# A nanobody against the helical face of a YolD-like protein

An asparagine lies midway along a helix of this YolD-like family protein from Staphylococcus, offering a polar amide between a phenylalanine and an isoleucine. A nanobody (VHH) was modelled against this surface. All structures and binding outcomes here came from prediction, and none was measured in an assay.

Target sequence: MIPEQYERINAFIENQNKITMPSLSDDQFNILNRRLIEKYTTHQLAMISYFRNGTIHSIAAYIKRIDTLKRYITISNENGSQTMKLKFAVLCYIE

Starting nanobody: EVQLVESGGGVVQPGGSLRLSCVASRIDVSLTNMAWYRQTPGNQRDWLATIPVVGSPRYADSVKGRFTVSRDNAKNTVYLQMNSLRPEDTALYYCRDEFSDYWGQGTLVTVSS

With each chain numbered sequentially, that asparagine was target N33. In the starting model it formed hydrogen bonds with the backbone of binder V53 and V54 in CDR2, while CDR1 and CDR3 lay against target I37. The binder also began with an N33 of its own.

Each round made substitutions in the incumbent, the best design so far, and these were carried forward only if the variant displaced it.

## CDR2 and the neighbouring CDR1

Round 1 made G55→Y in CDR2, where the glycine had only grazed target F29 and F88. Computed binding went down, and the complex had no reliable pose. The loop may have lacked room for a ring, or needed the backbone freedom of glycine.

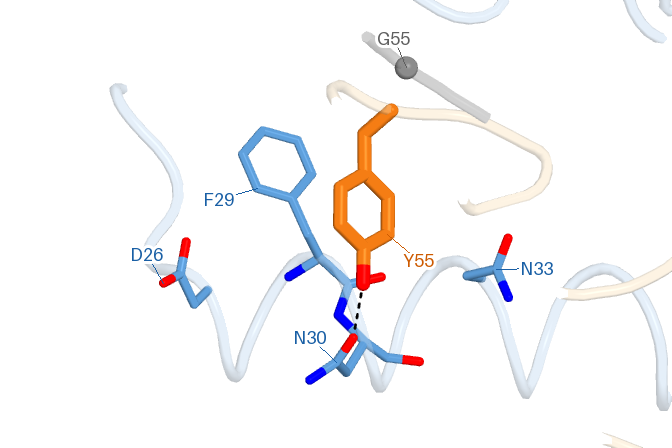
G55→Y near target D26, F29, N30 and N33, with the old side chain gray, the new one orange and target residues blue. Dashes in these pictures mark polar contacts in a single prediction; a bond that most other predictions lack is treated as absent in the text.

Round 2 combined L31→T, N33→K and V53→P. Binder L31 and V53 had rested on target I37, while binder N33 and the V53 backbone met target N33. The variant was predicted to bind worse, and its placement was uncertain. Proline has no backbone NH to donate, a possible cause that could not be separated from the other substitutions.

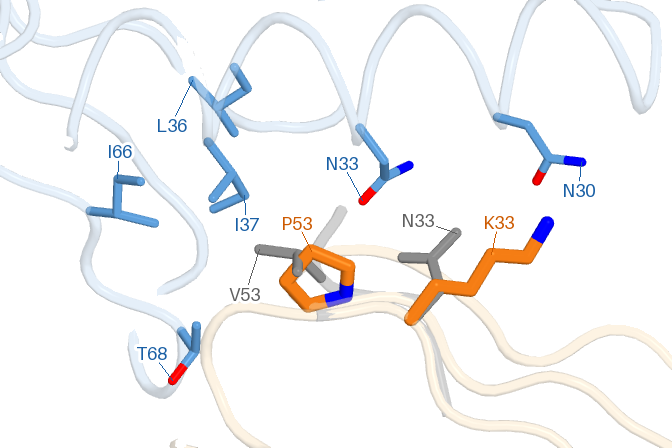
V53→P and N33→K, overlaid on the earlier pose near target N33, L36 and I37.

In round 3, R58→H replaced a CDR2 arginine that formed a salt bridge with target D26 and lay against F29. The modelled interaction got weaker, with no dependable pose. Histidine, shorter and mostly neutral, probably could not maintain the charge pairing.

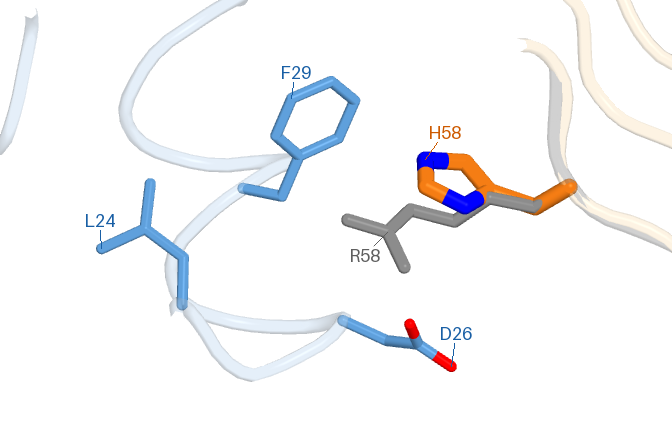
R58→H, overlaid on the earlier pose near target D26 and F29.

Round 4 tried P52→Q, changing a CDR2 proline that leaned on target F29. Computed binding went up sharply, and the variant became the incumbent. The glutamine only brushed target F29, N30 and N33, but binder S30 now met target T68 and binder L31 reached I66. Binder R58 left target F29, and binder F99 lost a backbone hydrogen bond to R34. Removing the proline may have let the loops settle differently, since the new side chain's own contacts explained little.

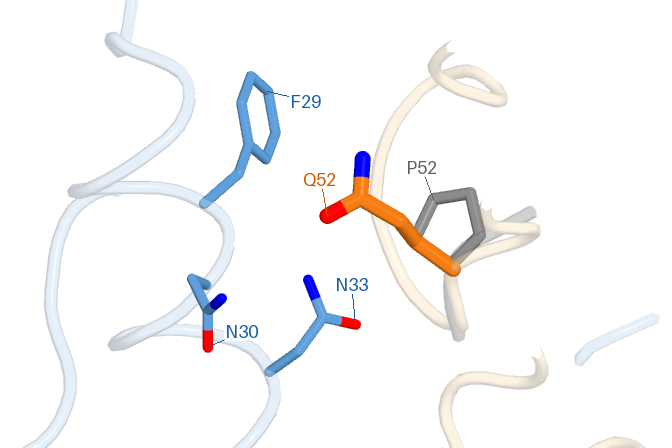
P52→Q beside target F29, N30 and N33.

Round 5 brought together L31→I, N33→D and V53→I, at positions touching target I37 and I66, N33, and N33 and I37, respectively. This was expected to be a much weaker binder. Binder I31 traded target I37 for Y40, and I53 extended to L36 and F88, but D33 hardly engaged the helix and F99 lost target N33. A carboxylate with no partner could have been costly, although no substitution was tested alone here.

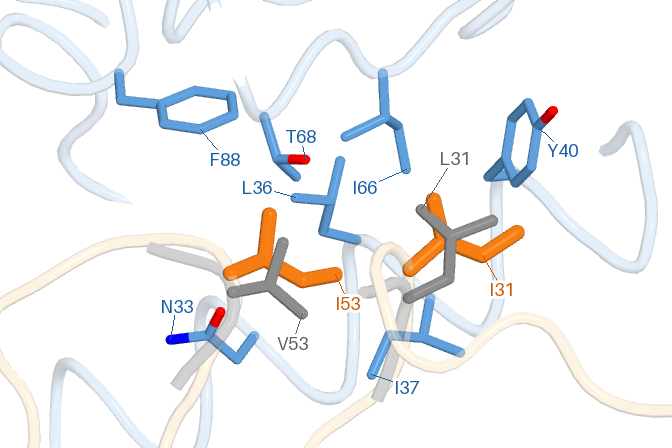
V53→I and L31→I among target L36, I37, Y40, I66 and F88.

## CDR3 and CDR2 along the helix

The CDR3 phenylalanine lying across target N33, R34 and I37 was changed in round 6 by F99→R. The substitution was computed to be strongly unfavorable, and no convincing pose emerged. It probably sacrificed nonpolar packing while bringing a positive charge close to target R34.

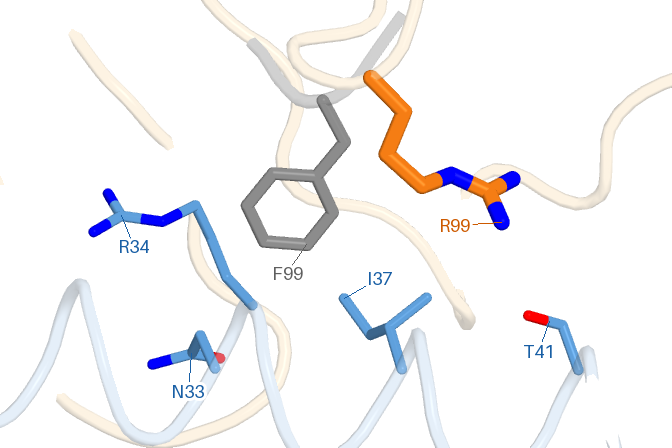
F99→R near target N33, R34 and I37.

Round 7 made Q52→P, V53→A and V54→I. The glutamine had lightly touched the helix, and the valines had bonded to target N33 through their backbone while contacting I37 and F88, respectively. Computed binding fell steeply, leaving the pose unresolved. Restoring the proline presumably undid the gain of round 4, and the valine substitutions could not be judged separately.

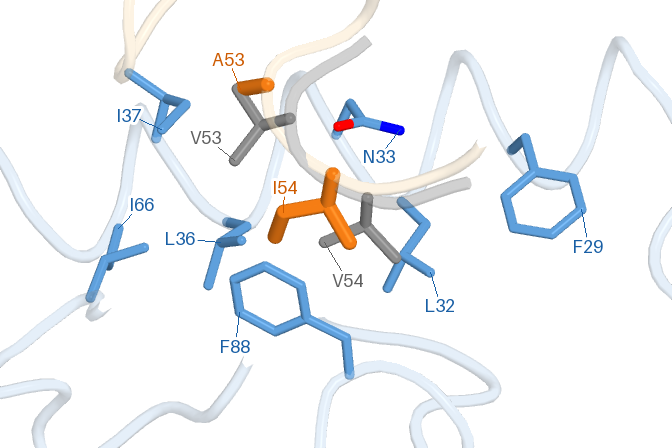
V54→I and V53→A, overlaid on the earlier pose near target N33, I37 and F88.

In round 8, G55→R altered the glycine skimming target F29. The variant was predicted to bind far worse and could not be placed with confidence. A flexible, charged side chain thus seemed no easier to accommodate than tyrosine.

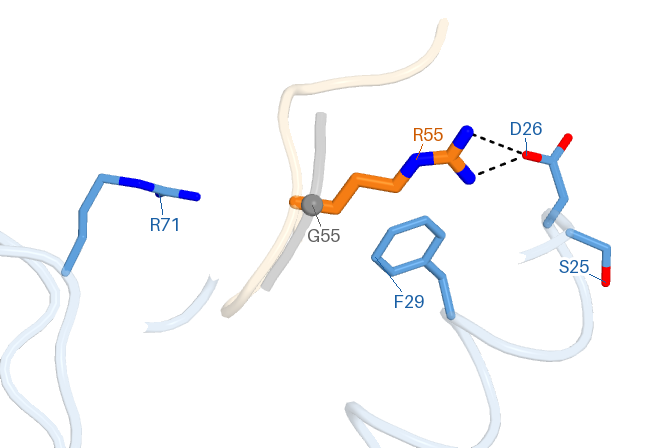
G55→R near target D26, F29 and R71.

Round 9 joined L31→V, N33→T and G55→W. The old residues had touched target I37 and I66, N33, and, faintly, F29. The modelled interaction became much weaker, without a trustworthy pose. Earlier results at position 55 made tryptophan the likeliest cause, though it was not isolated.

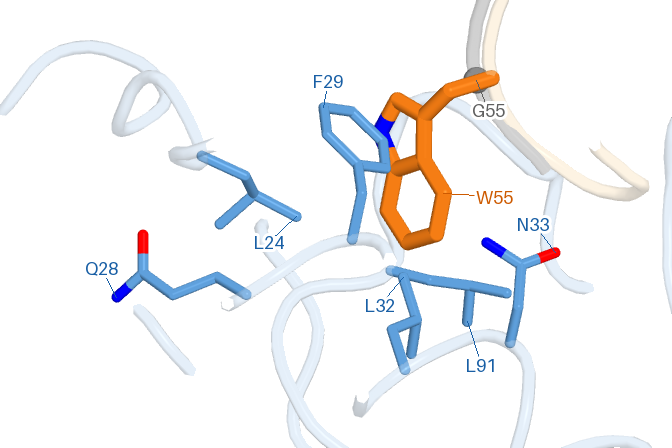
G55→W, overlaid on the earlier pose near target F29, L32 and L91.

Round 10 introduced F99→P where the ring covered target N33, R34 and I37. A much weaker binder was predicted, with no settled position on the target. Proline removed most of the packing surface and may also have bent CDR3.

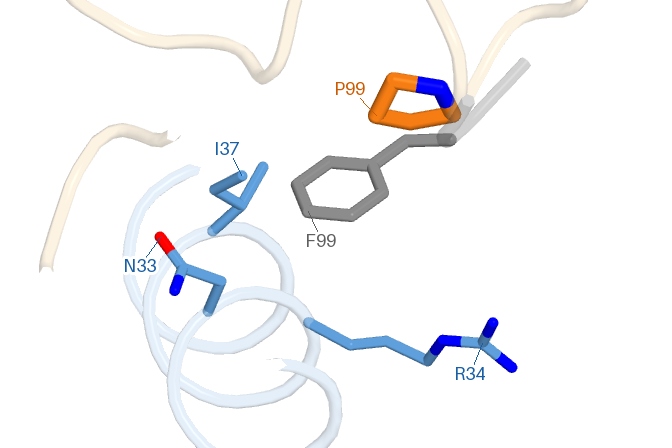
F99→P near target N33, R34 and I37.

## The CDR1 edge and the hydrophobic patch

Round 11 combined S30→T, N33→T and V53→I. The serine had contacted target T68, the asparagine target N33, and the valine both N33 and I37. Computed binding went up, and all three substitutions passed into the new incumbent.

Binder I53 kept its backbone hydrogen bond and spread across target L36, I37, I66 and F88, while T30 stayed on T68 and T33 only skimmed the helix. Binder Q52 closed on target N33, R58 bonded to N30, and F99 exchanged N33 for E38; framework N73 lost its bond to target T68. Fuller hydrophobic packing was a plausible reason, but I53 had also appeared in round 5, so any benefit depended on its companions.

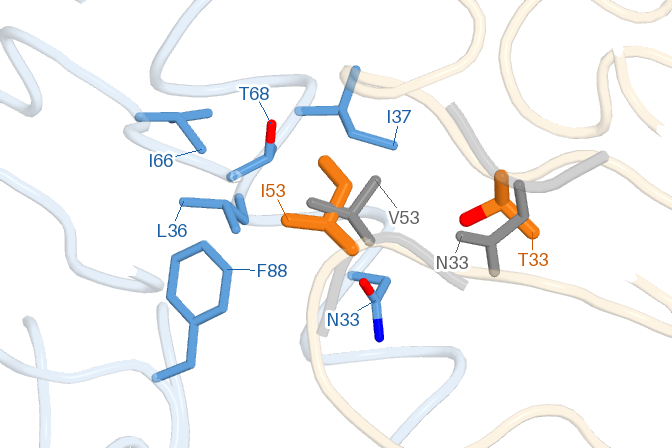
V53→I and N33→T near target N33, L36, I37, I66 and F88.

Round 12 made T30→A, E98→Q and S100→G. Binder T30 had rested on target T68 and the E98 backbone had bonded to R34, whereas S100 had no lasting contact. The set was computed to be highly unfavorable. Alanine scarcely reached target T68, Q98 disengaged, and the R58 bond to target N30 disappeared, while F99 shifted from E38 back to N33. Losing a negative charge near target R34 or loosening CDR3 with glycine could each have contributed.

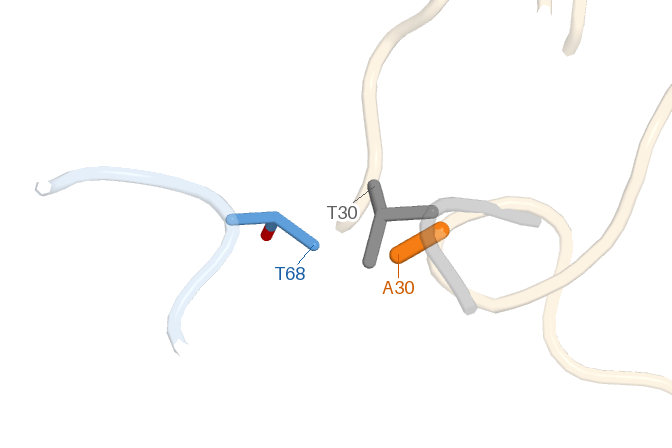
T30→A beside target T68.

In round 13, L31→I alone changed the leucine resting on target I66. The variant was predicted to bind worse. Isoleucine kept I66 and added target Y40, so the contacts did not explain the decline; branching nearer the backbone may have suited CDR1 less well.

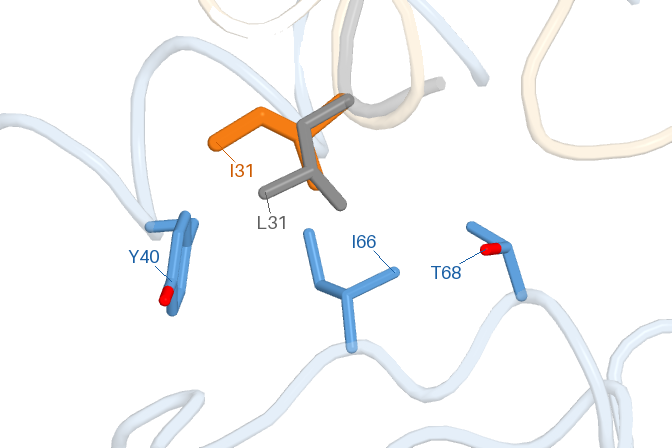
L31→I near target Y40, I66 and T68.

Round 14 tried T30→A, T32→S and F99→I. Binder T30 had met target T68, T32 had grazed I37, and F99 had spanned R34, I37 and E38. The modelled interaction weakened. Alanine drew back from T68, serine still grazed I37, and isoleucine missed E38. Binder N73 regained its bond to target T68, but R58 lost N30. The smaller side chains probably covered less surface, with their individual shares unknown.

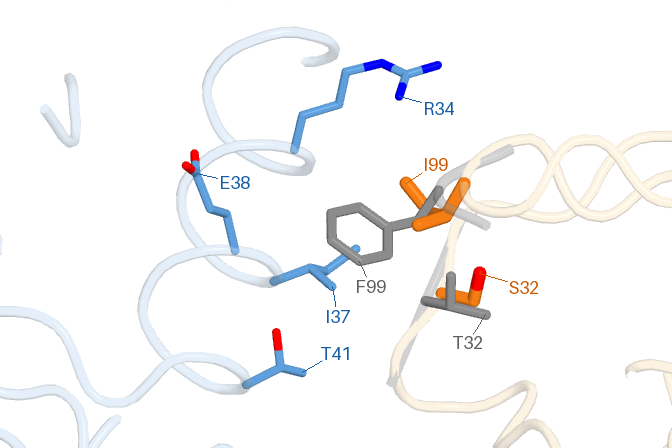
F99→I and T32→S near target R34, I37 and E38.

## The helix from F29 to E38

Round 15 tested Q52→P by itself, replacing a glutamine that by now both packed against target N33 and hydrogen-bonded to it. Computed binding dropped greatly. Proline made only faint contact with that asparagine. Together with round 4, this suggested that glutamine offered both a freer backbone and an amide able to pair with the target's.

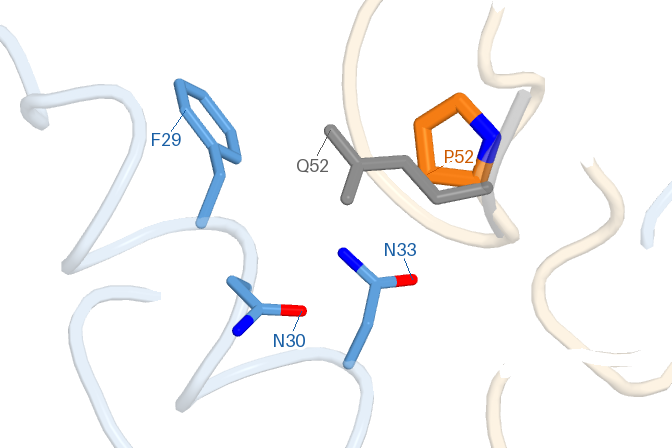
Q52→P beside target F29, N30 and N33.

Round 16 made G55→L, where glycine lay just within reach of target F29 and R71. The result was expected to be a far weaker binder and had no reliable pose. Aromatic, charged and aliphatic replacements had now behaved similarly, pointing to limited space or a need for glycine's backbone angles.

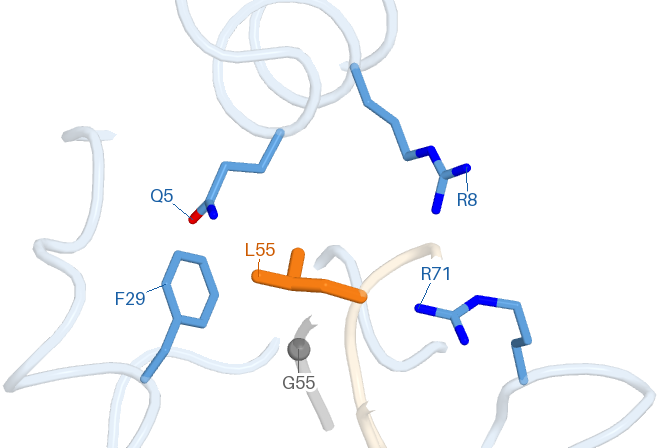
G55→L near target F29 and R71.

In round 17, F99→M replaced the ring on target R34, I37 and E38. This was computed to be unfavorable. Methionine retained R34 and I37 but, like isoleucine, missed E38, suggesting that a broad, flat side chain covered this stretch better.

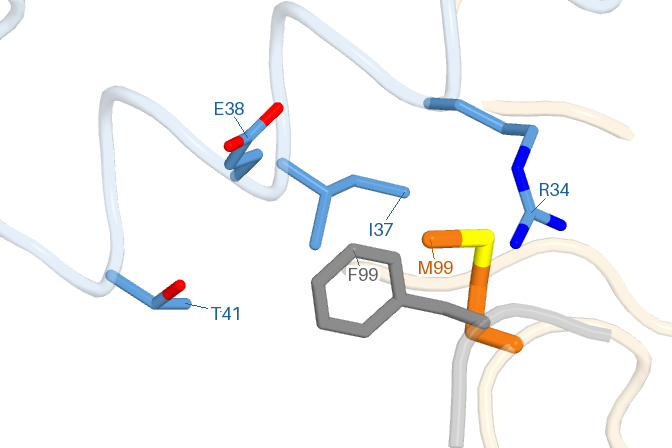
F99→M near target R34, I37 and E38.

## What the target wants from a binder

The best design was the round 11 variant, carrying S30→T, N33→T, P52→Q and V53→I. It was predicted to bind far better than the starting nanobody, with a confidently modelled interface.

Final sequence: EVQLVESGGGVVQPGGSLRLSCVASRIDVTLTTMAWYRQTPGNQRDWLATIQIVGSPRYADSVKGRFTVSRDNAKNTVYLQMNSLRPEDTALYYCRDEFSDYWGQGTLVTVSS

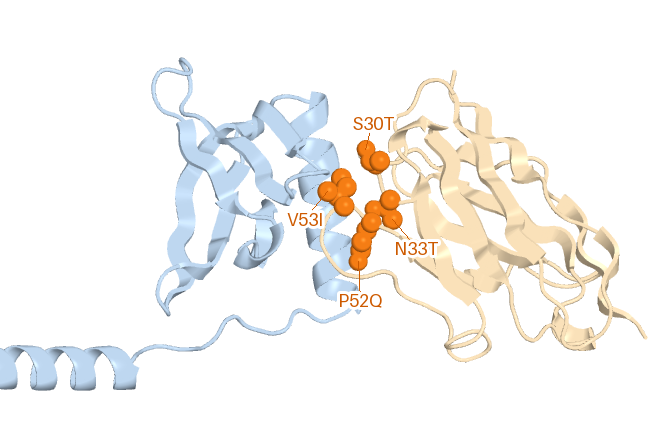
The final complex, with the target pale blue, the binder pale orange and side chains differing from the start as orange spheres.

The predictions favored surrounding target N33 with hydrogen bonds, from the side chain of binder Q52 and the backbone of I53 and V54. Beside it they favored aliphatic packing: I53 on target L36, I37, I66 and F88, V54 on F29, L32 and F88, and leucine rather than isoleucine at binder position 31, against I66. Farther along the helix, binder F99 covered target R34, I37 and E38 better than any replacement tried, while binder R58 served the polar end at D26 and N30. Threonines at binder positions 30 and 33, and E98 near target R34, belonged to the favored design but were never tested alone.

The predictions argued against proline at binder position 52, histidine at 58, arginine or proline at 99, and bulky replacements for G55.